# Mutating an antibody Fv against a clostridial Mrr domain protein

The target is a type IV restriction endonuclease Mrr domain-containing protein from Clostridia.

Target (residues unprefixed): MIKAQDDVDILAFDKTGKKVLLCECKFRNKPMPMEEYDDLVMAAEMFKNAEEKYLMFFSKSGFTESVKERAARENAVLLTIEDLY

Starting Fv (heavy chain H:, light chain L:, each numbered sequentially): VH: QVQLQQSGPRLVRPSQTLSLTCAISGDSISNPRYRWSWIRQSPSRGLEWLGRTGRSYEGSNYYAVSVKSRITVNPDTSRNQFTLQLNSVTPEDTALYYCARQSAGSRSGLPFAYWGQGTLVTVSS VL: QSALTQPASVSGSPGQSITISCTGTSSDIWDLALTSWYQQHPDKAPKVLLYDVNKRPSGVSSRFSGSKSGNTASLTISGLQAEDQADYHCSSLLSIYKWVFGGGTKLTVL

All structures and binding effects here are computed, and only experiments could confirm them.

## H:S60N, H:N61H and H:S106T

What do bulkier polar residues do in CDR-H2 and CDR-H3? The variant is expected to be a much weaker binder, so the start remains the working design. Originally, the H:S60 backbone hydrogen-bonds to D7, H:N61 to K26, and H:S106 to the E45 backbone. The variant cannot be placed reliably, leaving the cause unknown.

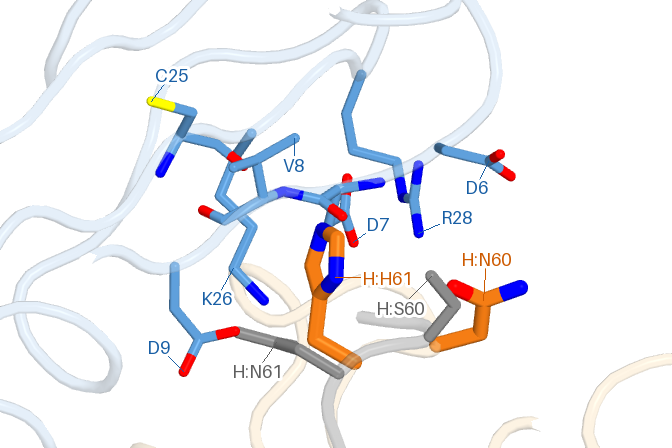
H:S60N and H:N61H are overlaid on the earlier pose near D7 and K26, with old side chains gray, new ones orange and target residues blue. Here and below, any dashes link polar atoms that lie close in one sampled model; the text goes by what most predictions agree on, which may be fewer bonds.

## H:S106W and L:L34V

How does tryptophan in CDR-H3 pair with valine in CDR-L1? A far weaker binder is expected, with no dependable structure. Tryptophan may crowd E45 and K48, or valine may lose leucine's packing on M46.

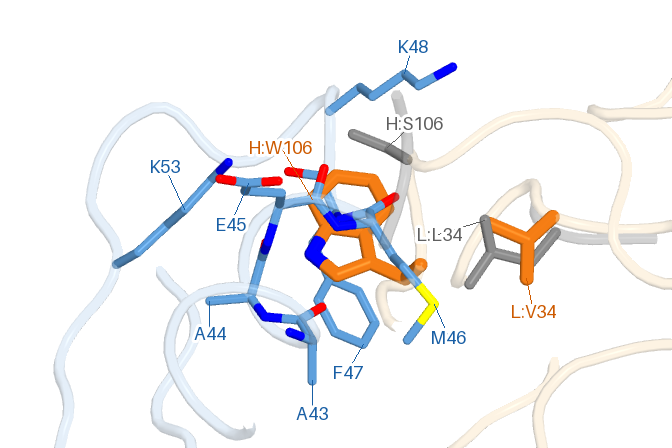
H:S106W and L:L34V are overlaid on the earlier pose beside E45, M46 and K48.

## L:L34P and L:Y97H

What about proline in CDR-L1 and histidine in CDR-L3? This variant is expected to be a much stronger binder and becomes the working design. Proline retains the packing on M46. Histidine keeps tyrosine's hydrogen bond to E24 and contact with D39, but no longer packs against E24.

H:Y62 gains hydrogen bonds to E24 and K26, H:S60 trades D7 for E36, and H:N61 loses K26. The smaller ring may let this polar network settle better, though neither mutation is tested alone.

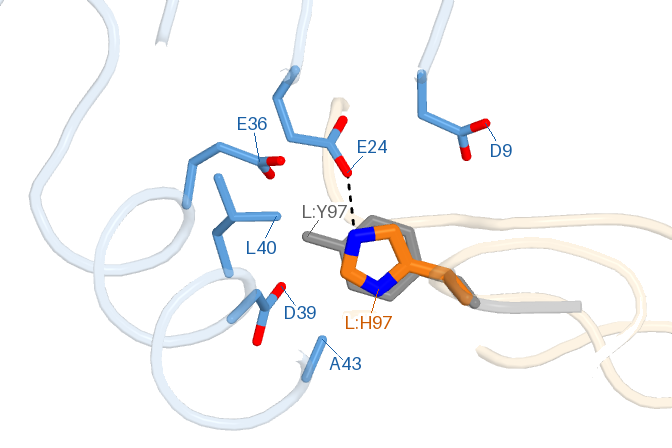
L:Y97H is shown with E24 and D39.

## L:L32V, L:D52I and L:I96L

What follows from a new aliphatic residue in each light-chain CDR? The result is expected to be a much weaker binder, and its placement is uncertain. In the working design, L:L32 touches F13 and G17, while L:I96 nestles among D9, L11, L22 and L40. Isoleucine cannot preserve the L:D52 salt bridge to K48, one plausible cost.

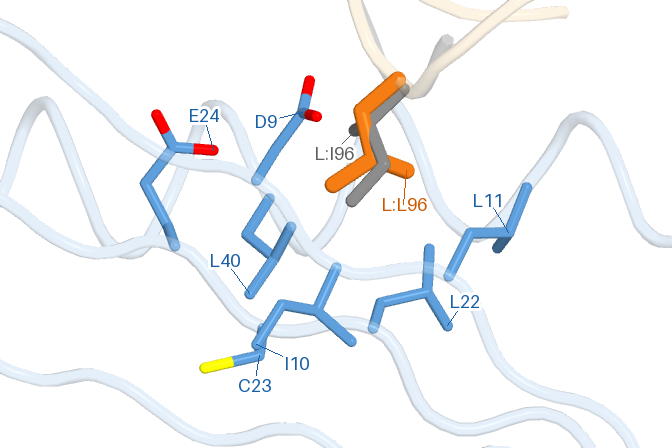
L:I96L appears among L11, L22 and L40.

## H:A104W and H:S106E

How does CDR-H3 take added bulk and negative charge? Predicted binding is about the same, and the working design stays. Tryptophan adds D39 to alanine's contact with M42, but glutamate loses serine's hydrogen bond to the E45 backbone. Gains and losses may cancel.

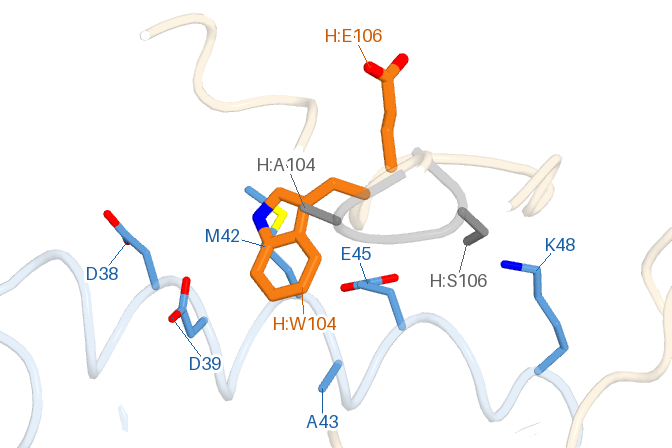
H:A104W and H:S106E are drawn with D39, M42 and E45.

## H:Y57S and L:I96L

What if CDR-H2 loses a ring while CDR-L3 takes leucine? An equally strong binder is expected, roughly, and neither mutation is kept. Serine gives up tyrosine's contacts with R28, K30, P33, E35 and E36, perhaps offset by new H:S60 hydrogen bonds to R28 and E36. Leucine exchanges L11 and L22 for A43.

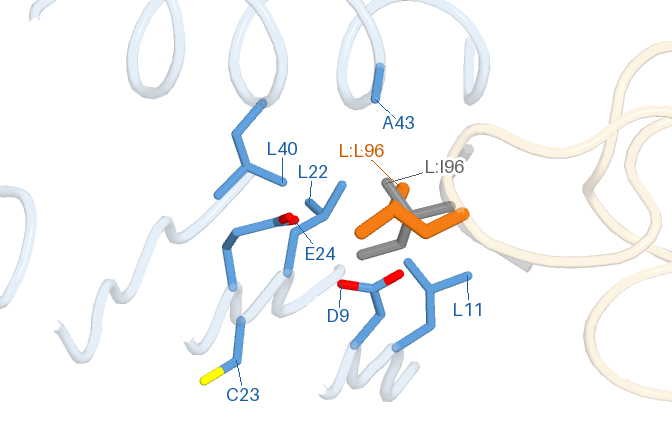
L:I96L is shown near D9, L40 and A43.

## H:S56Y, L:L93V and L:H97V

How do a CDR-H2 tyrosine and two CDR-L3 valines fare? Together they are expected to give a far weaker binder, without a trustworthy pose. Beforehand, H:S56 hydrogen-bonds to E35, L:L93 rests against M46 and F47, and L:H97 hydrogen-bonds to E24. Valine's short, nonpolar side chain may serve neither light-chain role.

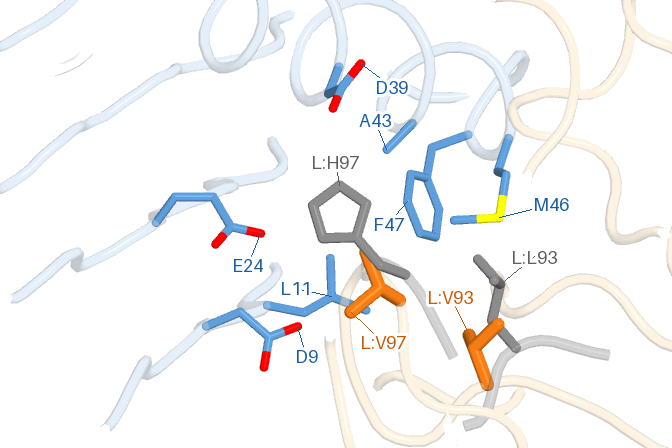
L:H97V and L:L93V appear with E24, M46 and F47.

## H:R55N and L:H97V

And if valine at L:97 accompanies asparagine in CDR-H2? This too is expected to be a much weaker binder. Asparagine replaces a backbone hydrogen bond to E35 with packing there and bonds to E36 and D39. Valine, however, loses E24 and D39 and merely grazes A43, while H:Y62 loses its bonds to E24 and K26. Damage to this network probably outweighs the gains.

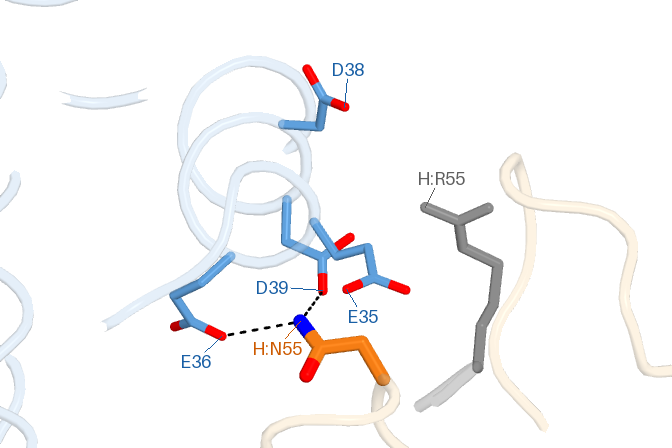
H:R55N is drawn beside E35, E36 and D39.

## H:R35H, H:R55N and L:D52E

What comes of replacing two heavy-chain arginines and lengthening a CDR-L2 acid? The prediction is a far weaker binder with unresolved geometry. Mostly neutral histidine probably forfeits the salt bridge from H:R35 in CDR-H1 to D39. The other mutations could disturb contacts with E35 and K48.

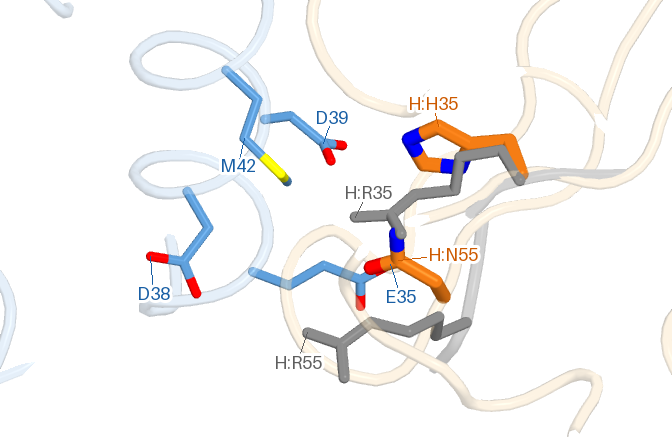
H:R55N and H:R35H are overlaid on the earlier pose near E35 and D39.

## H:G54D and H:R55H

How does CDR-H2 respond to neighboring aspartate and histidine? The variant is expected to be a weaker binder. Aspartate loses glycine's faint contact with E35, and histidine packs there without arginine's backbone hydrogen bond. Bonds to E36 and E45 also disappear elsewhere. A more negative loop may suit this acidic helix poorly.

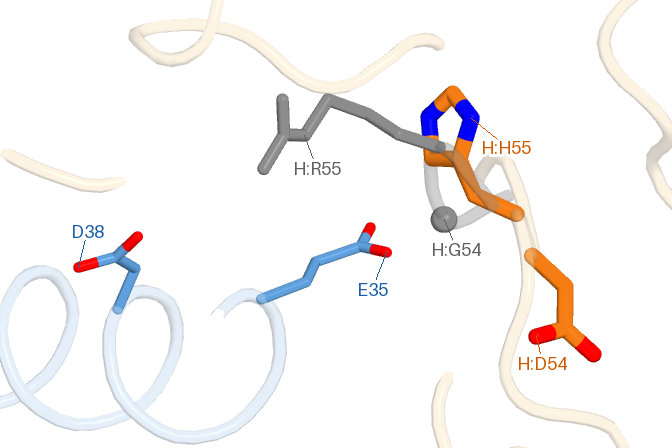
H:R55H and H:G54D are shown with E35 and D38.

## H:P32L and L:I96R

What happens with leucine in CDR-H1 and arginine in CDR-L3? A much weaker binder is expected, and no reliable pose emerges. H:P32 only brushes M42, whereas L:I96 lies among target leucines. Burying a charge there is a likely penalty, despite nearby D9.

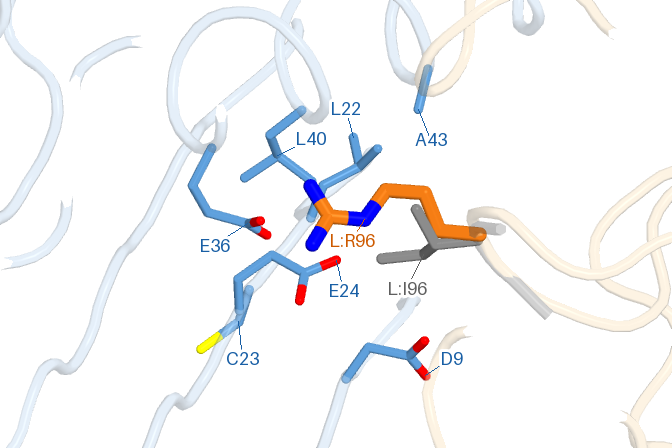
L:I96R is overlaid on the earlier pose among D9, L22 and L40.

## H:S106K, H:R107E and L:L32Y

What do rearranged CDR-H3 charges and a CDR-L1 tyrosine bring? This variant is expected to be a stronger binder and becomes the working design. Tyrosine keeps leucine's contacts with F13 and G17, adds T16, and hydrogen-bonds to the K15 backbone. H:K106 bonds to E45 through its own backbone, while H:E107 gives up arginine's salt bridge to E45. Tyrosine's reach may explain the gain, but its effect is not isolated.

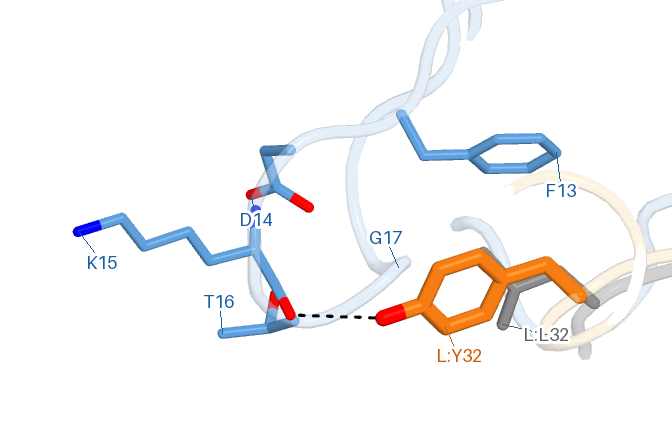
L:L32Y appears alongside F13, K15, T16 and G17.

## H:Y57S and L:I96L, revisited

Does this pair behave differently in the updated working design? Expected binding again holds level, and the pair is dropped. Neither residue at H:57 makes lasting contact. Leucine trades I10, L11 and L40 for A43. The L:D52 salt bridge disappears, but H:S108 gains hydrogen bonds to K48 and the E45 backbone, possibly compensating.

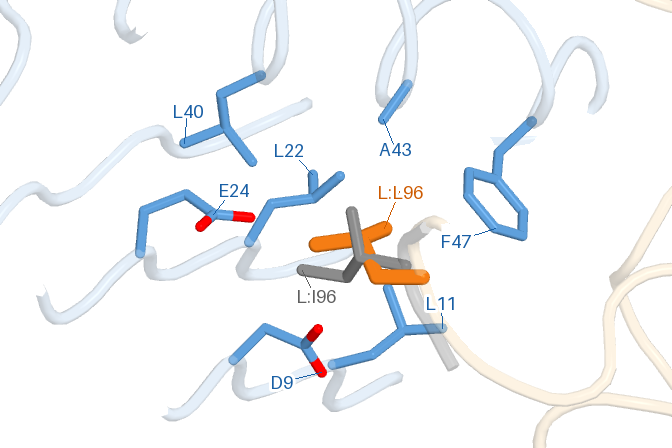
L:I96L is drawn with D9, L22 and A43.

## H:S56T, L:S95T and L:I96L

What do three conservative mutations in CDR-H2 and CDR-L3 add up to? A comparable binder is expected, so the working design stands. H:T56 turns a glancing contact with E35 into a hydrogen bond, and L:T95, like serine, only skims D9. Leucine exchanges I10 and L40 for F47.

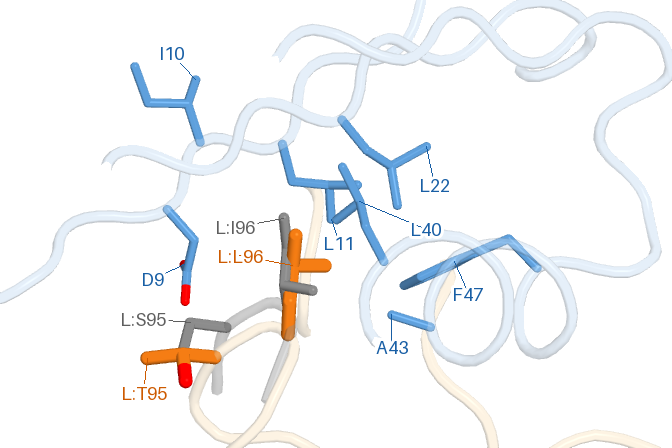
L:I96L and L:S95T appear near D9, L11 and F47.

## H:S60T and L:I96L

How does that leucine combine with another CDR-H2 threonine? Predicted strength is essentially unchanged, and neither mutation is adopted. Threonine loses serine's hydrogen bonds to K26, R28 and E36. Leucine packs less widely but gains a backbone bond to D9. Renewed H:Y57 packing on R28, P33 and E36 may make up the difference.

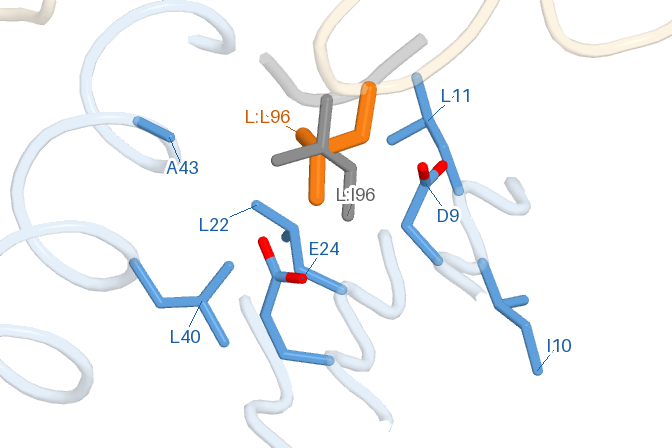
L:I96L is shown beside D9 and L22.

## The resulting design

The best design carries L:L34P, L:Y97H, H:S106K, H:R107E and L:L32Y. It is expected to be a much stronger binder than the start, with moderate confidence in its modelled interface.

Final Fv: VH: QVQLQQSGPRLVRPSQTLSLTCAISGDSISNPRYRWSWIRQSPSRGLEWLGRTGRSYEGSNYYAVSVKSRITVNPDTSRNQFTLQLNSVTPEDTALYYCARQSAGKESGLPFAYWGQGTLVTVSS VL: QSALTQPASVSGSPGQSITISCTGTSSDIWDYAPTSWYQQHPDKAPKVLLYDVNKRPSGVSSRFSGSKSGNTASLTISGLQAEDQADYHCSSLLSIHKWVFGGGTKLTVL

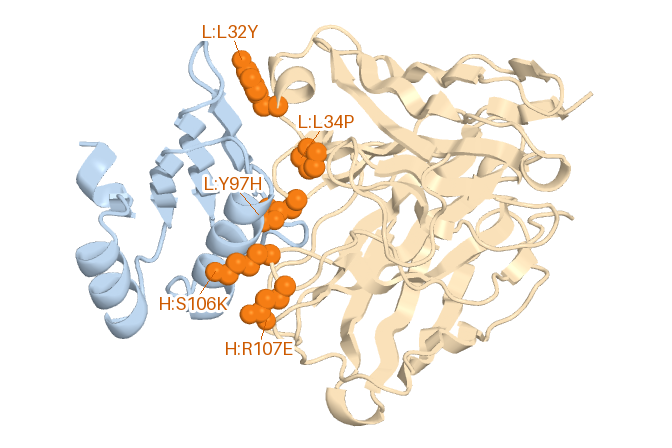
The final complex shows the target in pale blue, the binder in pale orange and mutated side chains as orange spheres.

## What this target wants

The predictions favor positive and polar groups facing the target's acids: H:R35 and H:R52 at D39, the H:R55 backbone at E35, and L:H97 at E24. L:D52 supplies an acid for K48.

They also favor nonpolar packing, with isoleucine or leucine at L:96 near L22, and L:P34, L:L93 and L:W99 over M46 and F47. Tyrosine at L:32 appears to suit the F13–G17 stretch. H:57, H:60 and H:104 tolerate some change.

Although the evidence comes from combined mutations, the predictions argue against charge at L:96, valine at L:97, replacing H:R35 or L:D52, and making CDR-H2 more negative beside E35.